Nanobody variants against a bacterial DUF2380 domain-containing protein

The surface this nanobody covers on its target, a bacterial DUF2380 domain-containing protein, consists of a loop, the helical segments on either side of it, and neighbouring strands bearing several aromatic residues.

Target sequence: MAARWLLPILVLAAGPAAAQTPVAVFPFELADTSGEAAPSSSHDARIALATDHLARKLEQSGRYRPVDLSPLAAEVAATAPRYDCGGCWLEVARKSGAELAVLPAVHKVSTLISTMDLWVADLRSGQYVAHVTGQIRGDTDTAWLRGVDFLVDERLLRQAPP

Starting nanobody: EVQLLESGGGEVQPGGSLRLSCAASGSTISEYTMSWYRQAPGKQREWVSTINYQGKLSYAESVKGRFTISRDNAKNTLYLQMSSLRAEDTAVYYCARFFRFFGYSPPIDAYWGQGTLVTVKP

This is the structural model for those sequences.
């Protein structure tokens, strides 16, 4: 006796906050086809600066956790030039325990024009899951740092997480 | 069209040697980055060795000192000389030709051969 109407309860599954994806952020590489005889020491410091800035931007996004590659430093150095080693960096990246690798590069075309690329690889499959690129103007620290900001904020982070 | 054909695989005892060949047709290989990869059953394809478009050689740590990559431009053929073979070297070996573009091509965009099986007996 007595039919009872049970309203369907919409269970909104409130999952825990998404864990940050561990990423191996490789050092920037410079491919210089400009023909300029620029001092390499000025680019070495900029490479380190831009690599650190990229890692911090990714971490500050809340999506990524850069892993510490210092235990692999010798193996990472041996992969240079990574932009032309036929994927040689992949096995080294897998040793880091990361799920993704980020492979940053600048191609200096002239004093005024460079391109910056961020390649993101899924370390399980070995395939790239994102590639973002942009033109940077000027051969300066500031131009490179703005390039990193643009590619992270306006390209990479506007995509769904891999 | 570019085609890569691997050969030279087979069964070998531990400590033995094999020479793999990758004959290319449809394009020269002389100014392209070329690699050897391998895939053991149930594992992901892994990098073994590269000769880049400028002729620089590189090797995975697990094969360094045992494997030698080379190419013969006149024969349009890539080689992998393998020595001191171990059970963990058992895999299908693939050659790949990458585009001459500055390294930004992902591995999926390379031309791949069909592979040659290397079995190192226990």
């Amino acid at each position: 006796m007595a039919a009872r109407w049970l309203l369907p309860i919409l269970v909104l599954a409130a999952g825990p906050a998404a864990a940050q994806t561990p990423v191996a952020v490789f050092p920037f590489e410079l491919a210089d086809t400009s023909g300029e005889a620029a001092p390499s020491s000025s680019h070495d410091a900029r490479i380190a600066l831009a690599t650190d800035h990229l890692a911090r931007k990714l971490e500050q996004s809340g999506r990524y956790r850069p892993v510490d590659l210092s235990p692999l430093a010798a193996e990472v150095a041996a992969t240079a030039p990574r932009y032309d080693c036929g994927g040689c960096w992949l096995e080294v990246a897998r040793k880091s325990g990361a799920e993704l690798a980020v492979l940053p590069a600048v191609h200096k075309v002239s004093t005024l024009i460079s391109t910056m690329d961020l390649w993101v690889a899924d370390l399980r499959s070995g395939q790239y899951v994102a590639h973002v690129t942009g033109q940077i103007r000027g051969d300066t620290d500031t131009a490179w740092l703005r390039g990193v900001d643009f590619l992270v904020d306006e390209r990479l982070l506007r995509q769904a997480p891999p | 069209e570019v085609q890569l054909l691997e050969s030279g695989g087979g069964e070998v005892q531990p400590g033995g040697s094999l020479r793999l060949s990758c004959a290319a047709s449809g394009s020269t290989i002389s100014e392209y980055t070329m690699s050897w990869y391998r895939q053991a059953p149930g594992k992901q394809r892994e990098w073994v060795s590269t000769i880049n478009y400028q002729g620089k050689l590189s090797y995975a740590e697990s094969v360094k000192g045992r494997f030698t990559i080379s190419r013969d431009n006149a024969k349009n053929t890539l080689y992998l000389q393998m020595s001191s073979l171990r059970a963990e070297d058992t895999a299908v070996y693939y050659c790949a030709r990458f585009f001459r573009f500055f390294g930004y091509s992902p591995p999926i965009d390379a031309y791949w051969g069909q592979g040659t099986l290397v079995t190192v007996k226990p």

All structures and effects here come from computational prediction of the interface, not from measurement. Residues are numbered sequentially along each chain. Each design is made from, and compared with, the best so far, called the incumbent.

Design 1 makes p.Thr50Lys in CDR2, and predicted affinity falls sharply. Thr50 rests against target Cys85 and hydrogen-bonds to its backbone. The variant cannot be placed reliably, but lysine is plausibly too long for this close fit. The starting nanobody remains the incumbent.

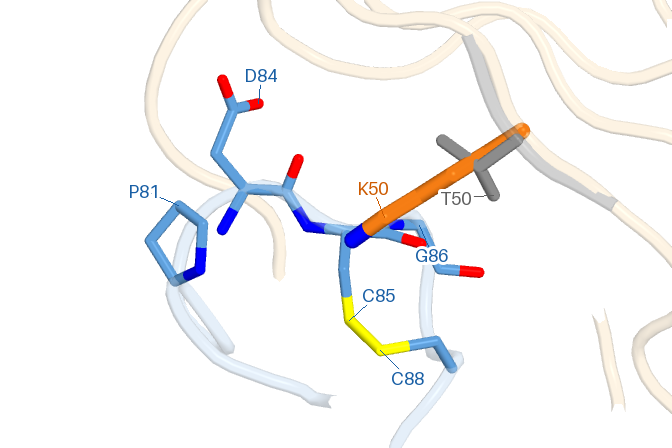
p.Thr50Lys overlaid on the earlier pose near target Asp84, Cys85 and Gly86, with the old side chain gray, the new orange and the target blue. In every panel, a dashed line is a polar contact in that particular model; the description keeps to bonds found in a majority of the models.

Design 2 combines p.Phe98Arg and p.Ile108Ser in CDR3, and predicted affinity falls. Phe98 lies against target Gly86, whereas arginine only grazes that loop, and serine loses isoleucine's contact with target Gln127. The binder shifts, and its framework Gln44 lets go of target Arg94. Lost hydrophobic packing at either position could be responsible, and neither replacement is kept.

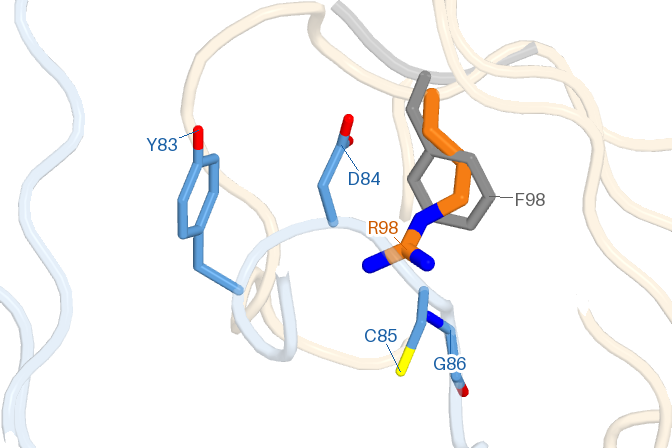
p.Phe98Arg beside target Tyr83 through Gly86.

Design 3 pairs p.Ser58Arg in CDR2 with p.Phe99Arg in CDR3. Predicted affinity rises. Ser58 has no steady partner, but arginine reaches the backbone of target Ala78, Thr79 and Ala80 with hydrogen bonds and lies against Cys85 and Cys88, while binder Lys56 loses its bond to Ala80. A long side chain with several hydrogen-bond donors suits exposed carbonyls. Position 99 makes no steady contact before or after, so Arg58 is the likelier contributor, though it is not tested alone. Both enter the incumbent.

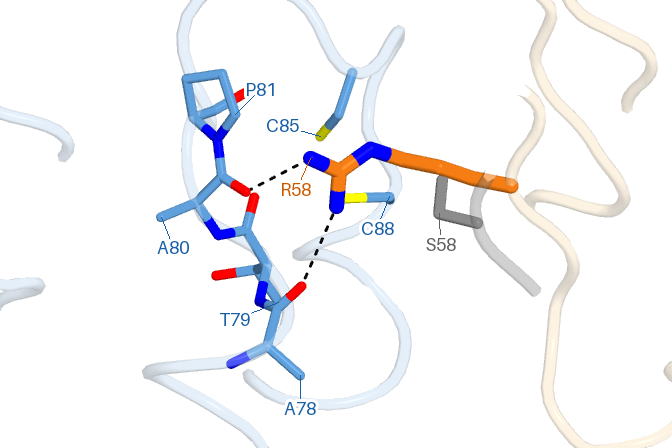
p.Ser58Arg with target Ala78 through Pro81, Cys85 and Cys88.

With p.Thr33Lys in CDR1, design 4 sees predicted affinity fall steeply. Threonine only brushes target Asp84 and Gly86, while lysine contacts Asp84 and bonds to the Tyr83 backbone. However, binder Tyr53 and Arg58 lose their packing on target Asp84 and Cys85, respectively, suggesting that lysine disturbs its neighbours despite its complementary charge.

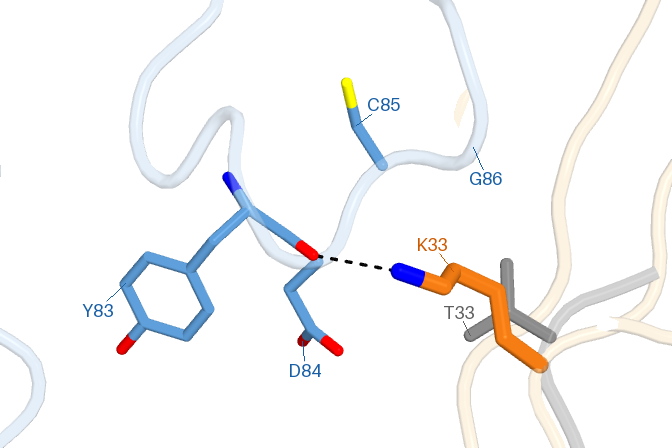
p.Thr33Lys next to target Tyr83 and Asp84.

Design 5 carries p.Asn52Lys in CDR2 and p.Phe98Gln, giving a large fall in predicted affinity. In the incumbent, Asn52 hydrogen-bonds to target Asp84 and Phe98 covers target Gly86. No dependable pose emerges for the variant, so its contacts are unknown.

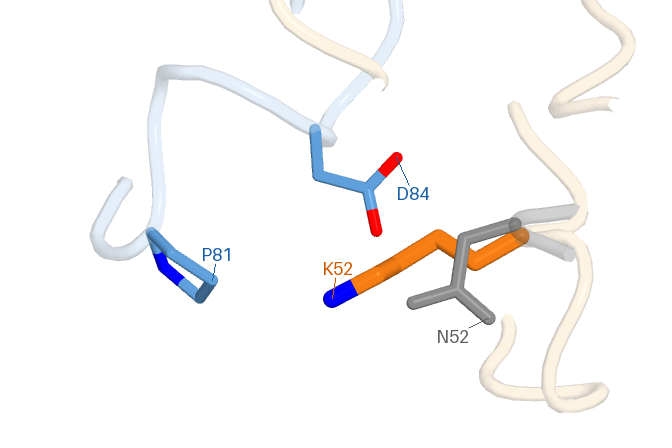
p.Asn52Lys overlaid on the earlier pose near target Pro81 and Asp84.

Design 6 tries p.Asn52Leu and p.Phe98Tyr, and predicted affinity again falls far. Leucine cannot reproduce the hydrogen bond to target Asp84, and tyrosine adds a hydroxyl to the ring facing the loop. Either might matter, but the modelled complex is too uncertain to say.

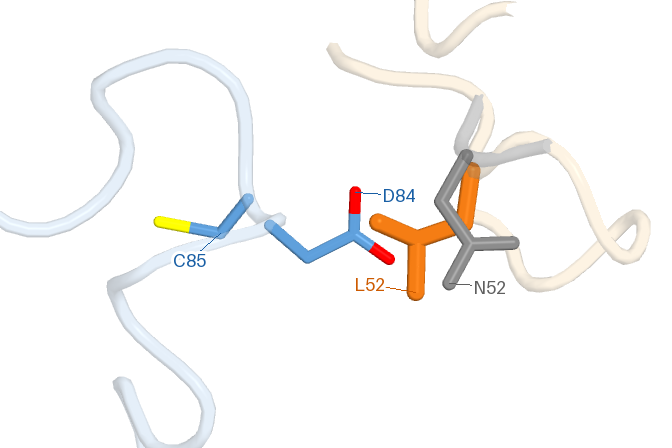
p.Asn52Leu overlaid on the earlier pose near target Asp84 and Cys85.

In design 7, p.Tyr104Phe and p.Ile108Arg in CDR3 lower predicted affinity. Tyr104 scarcely reaches target Asp117, whereas phenylalanine nestles among target Tyr83, Leu103, Trp119 and Tyr128. Arg108, though, gives up isoleucine's packing on Trp119 and Tyr128, and binder Arg45 loses its backbone bond to target Arg94. These losses may outweigh the new aromatic contacts.

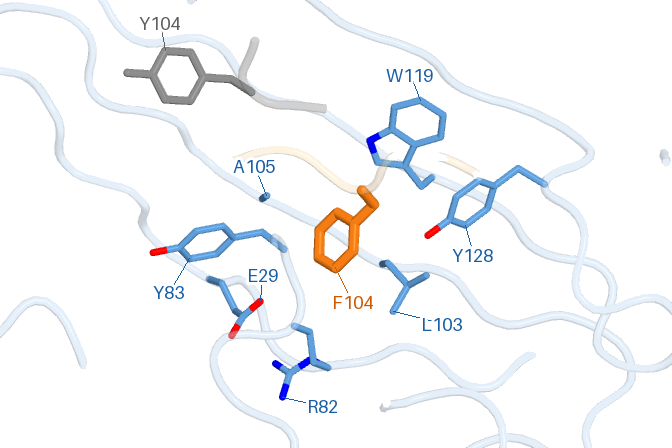
p.Tyr104Phe among target Tyr83, Leu103, Trp119 and Tyr128.

Design 8 introduces p.Ser35Gln in CDR1 and p.Pro106Trp in CDR3. Predicted affinity falls sharply. Glutamine loses serine's hydrogen bond to the target Gly86 backbone, and tryptophan finds no steady partner where proline lay against target Trp119 and Tyr128. The binder moves and sheds several framework contacts, as though one or both larger side chains do not fit.

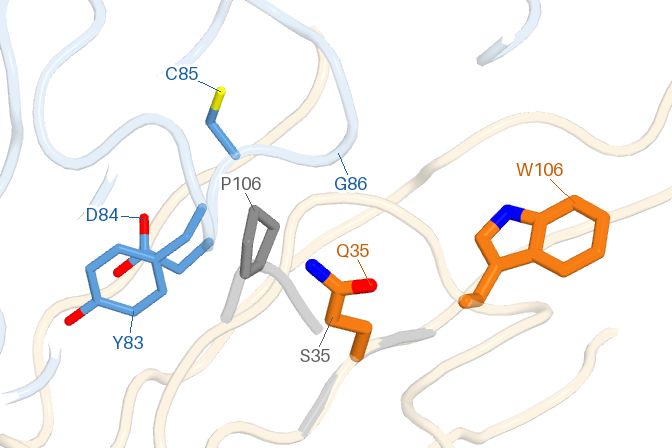
p.Pro106Trp and p.Ser35Gln, shown with target Tyr83 through Gly86.

Design 9, with p.Tyr53Lys in CDR2 and p.Ile108Ser, leaves predicted affinity about level. Tyr53's packing on target Asp84 disappears, as does Ile108's on target Trp119 and Tyr128. Binder Arg58 gains a salt bridge to Asp84 and a bond to the target Pro81 backbone, which may compensate. Design 3 remains the incumbent.

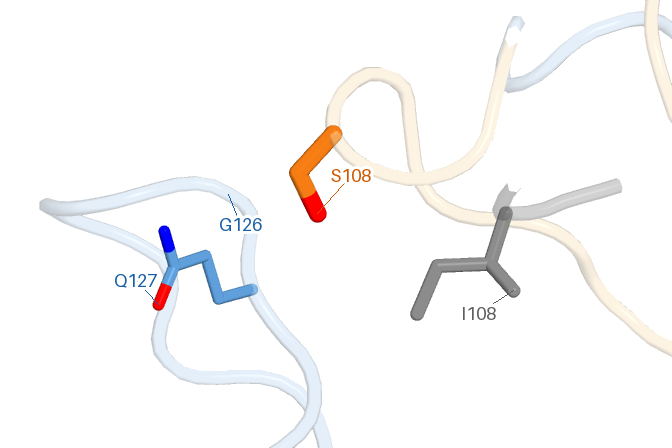
p.Ile108Ser near target Gly126 and Gln127.

Design 10 joins p.Tyr53Lys to p.Phe98Arg, and predicted affinity holds roughly steady. Position 53 again leaves target Asp84, but Arg98 trades phenylalanine's packing for a salt bridge to that aspartate and a bond to the target Tyr83 backbone. Binder Tyr37 loses its bond to target Gly86. The exchange appears even, and it is not carried forward.

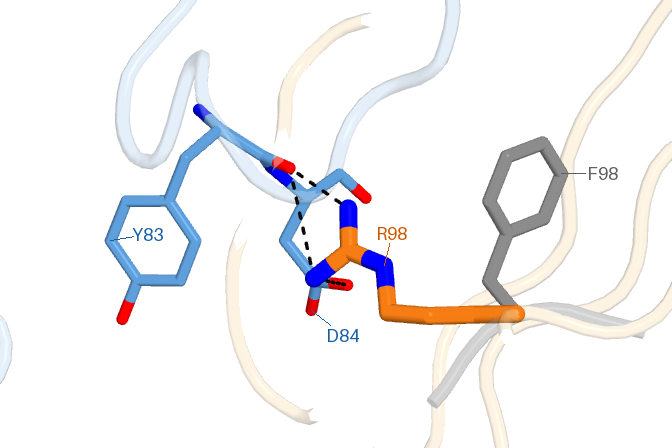
p.Phe98Arg with target Tyr83 and Asp84.

For design 11, the replacements are p.Arg58Glu and, in CDR3, p.Pro107Asn, and predicted affinity falls. Glutamate cannot donate arginine's hydrogen bonds to the backbone of target Ala78 through Ala80, and the packing on the target cysteines also goes. Position 107, previously without a steady contact, just brushes target Gln127. This supports a role for Arg58 without isolating it.

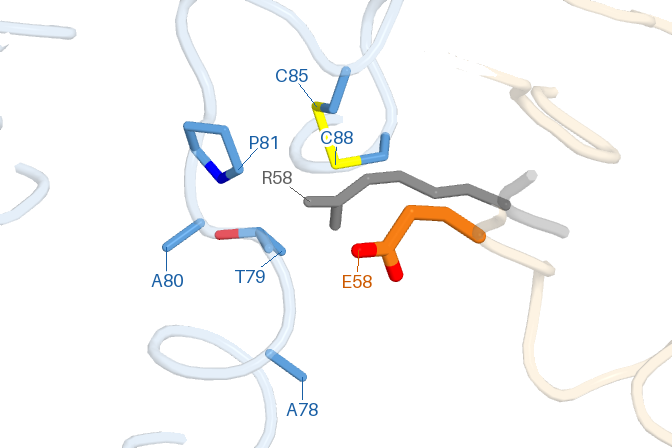
p.Arg58Glu near target Ala78 through Pro81, Cys85 and Cys88.

Design 12 makes p.Thr50Leu alone, with a steep fall in predicted affinity. Leucine lacks the hydroxyl that bonds to the target Cys85 backbone, and no trustworthy pose results. Since an uncharged replacement fares badly too, threonine's small size, its hydroxyl or both probably matter.

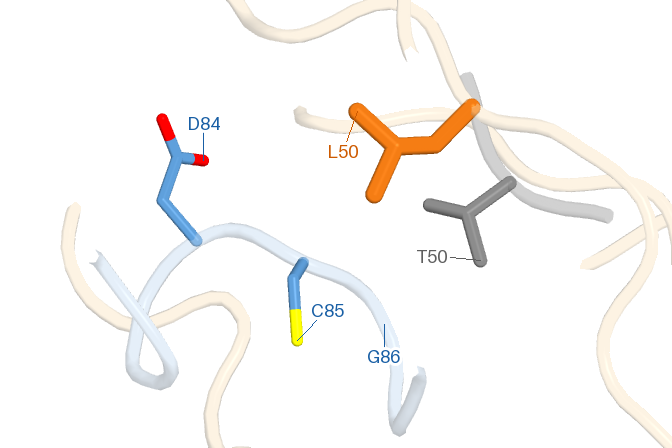
p.Thr50Leu beside target Asp84, Cys85 and Gly86.

Design 13 brings in p.Thr33Ile and p.Tyr104Val, and predicted affinity rises. Two glancing contacts become closer ones: Ile33 meets target Asp84, and Val104 sits against target Trp119, a reasonable partner for a compact hydrophobic group. Binder Tyr53 loses its contact with Asp84. This design becomes the incumbent.

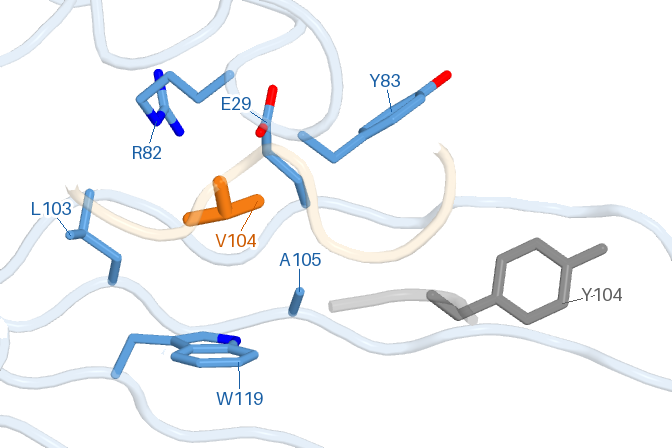
p.Tyr104Val among target Tyr83, Leu103, Ala105 and Trp119.

Design 14 combines p.Thr50Arg with p.Ser105Leu in CDR3. Predicted affinity falls a long way. Ser105 only skims target Trp119 and Tyr128, while Thr50 holds the target Cys85 backbone. The variant's placement is uncertain, but the earlier replacements at position 50 make arginine the main suspect.

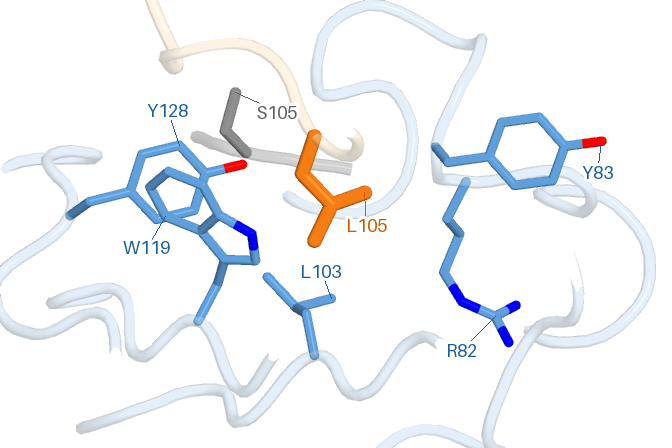
p.Ser105Leu near target Tyr83, Trp119 and Tyr128.

With p.Phe101Asn in CDR3, predicted affinity falls in design 15. Phenylalanine leans on target His107, whereas asparagine merely grazes target Tyr83, and binder Trp47 loses contact with target Gly87. A small polar amide seems a poor substitute for the ring's nonpolar surface.

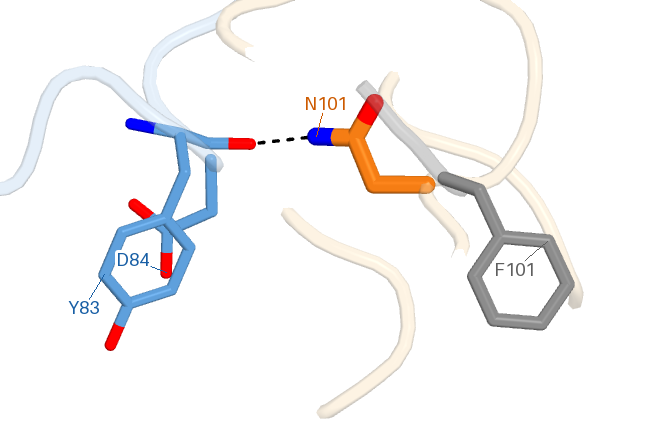
p.Phe101Asn beside target Tyr83 and Asp84.

Design 16 applies p.Ile33Thr, restoring the starting residue, and predicted affinity rises. In place of isoleucine's packing, threonine hydrogen-bonds to the target Asp84 backbone. Binder Ser35, Tyr53 and Arg58 regain contacts with target Gly86, Asp84 and Cys88, respectively. This new incumbent differs from design 3 only by Val104, so the gain in design 13 traces to valine.

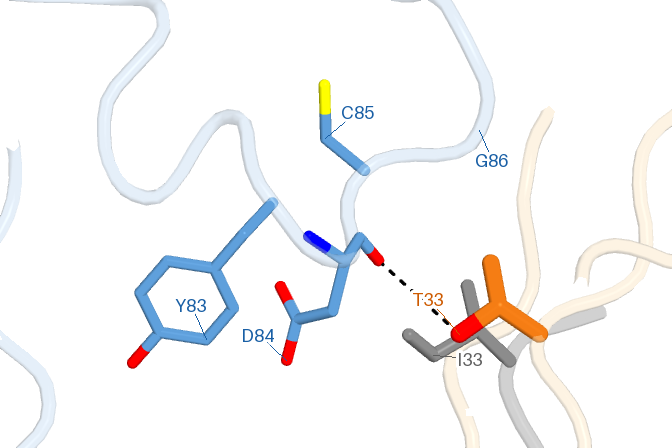
p.Ile33Thr against target Tyr83 through Gly86.

Design 17 tests p.Phe101Pro, and predicted affinity is essentially unchanged. In the incumbent, Phe101 now touches target Ala31, Tyr83, Ala105, His107 and Trp119, while proline rests on Tyr83 and Asp84. The contacts do not explain why the smaller footprint is tolerated, although proline, unlike asparagine, is nonpolar and may stiffen the loop. Phe101 stays.

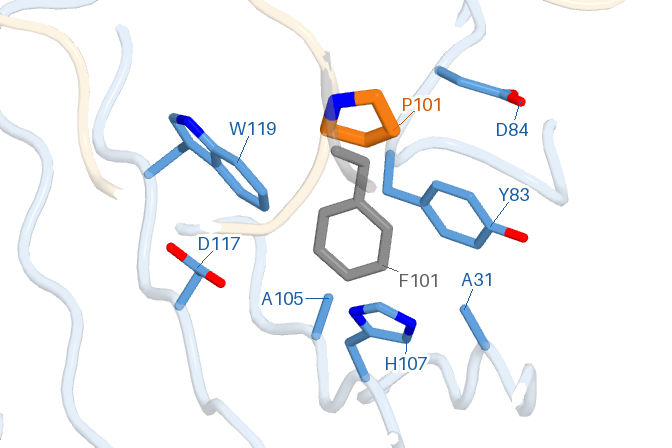
p.Phe101Pro with target Tyr83, Asp84, His107 and Trp119.

Design 18 makes p.Asp109Asn in CDR3, and predicted affinity falls sharply. Aspartate hydrogen-bonds to target Trp119 and His131 and lies against Tyr128 and His131. Asparagine retains only the Tyr128 contact. Because the two are nearly the same size, the carboxylate's charge or its pair of acceptor oxygens is probably what counts.

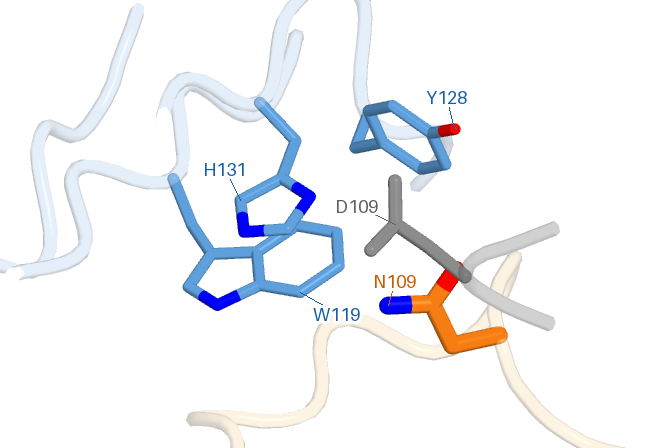
p.Asp109Asn with target Trp119, Tyr128 and His131.

The best overall is design 16, which carries p.Ser58Arg, p.Phe99Arg and p.Tyr104Val. Its predicted affinity is far above that of the start, and its interface is modelled with confidence.

Final nanobody: EVQLLESGGGEVQPGGSLRLSCAASGSTISEYTMSWYRQAPGKQREWVSTINYQGKLRYAESVKGRFTISRDNAKNTLYLQMSSLRAEDTAVYYCARFRRFFGVSPPIDAYWGQGTLVTVKP

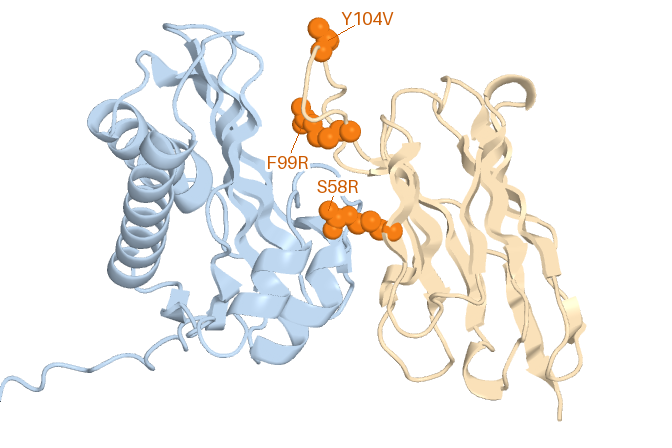
The whole complex, with the target pale blue, the binder pale orange, and binder Arg58, Arg99 and Val104 as orange spheres.

Against the target's Asp84 to Gly86 loop, the predictions favor small hydrogen-bonding side chains. The evidence is clearest for binder Thr33 and Thr50, while Ser35 and Asn52 are supported only by paired replacements. Beside them, a long donor such as Arg58 appears to suit the backbone around target Thr79 and Ala80. The binder's framework also takes part, with Tyr37 and Trp47 at the loop and Gln44 and Arg45 at target Arg94, though none of these is varied.

On the target's strands, the predictions favor nonpolar CDR3 residues: phenylalanine or proline at 101, next to the untested Phe102, and valine over tyrosine at 104. They also strongly favor a carboxylate at binder position 109, facing target Trp119 and His131. Binder positions 53, 98 and 108 tolerate change in some combinations. What they disfavor is a longer side chain at 50, lysine or isoleucine at 33, and asparagine at 101 or 109. A new contact should always be weighed against the ones its neighbours lose.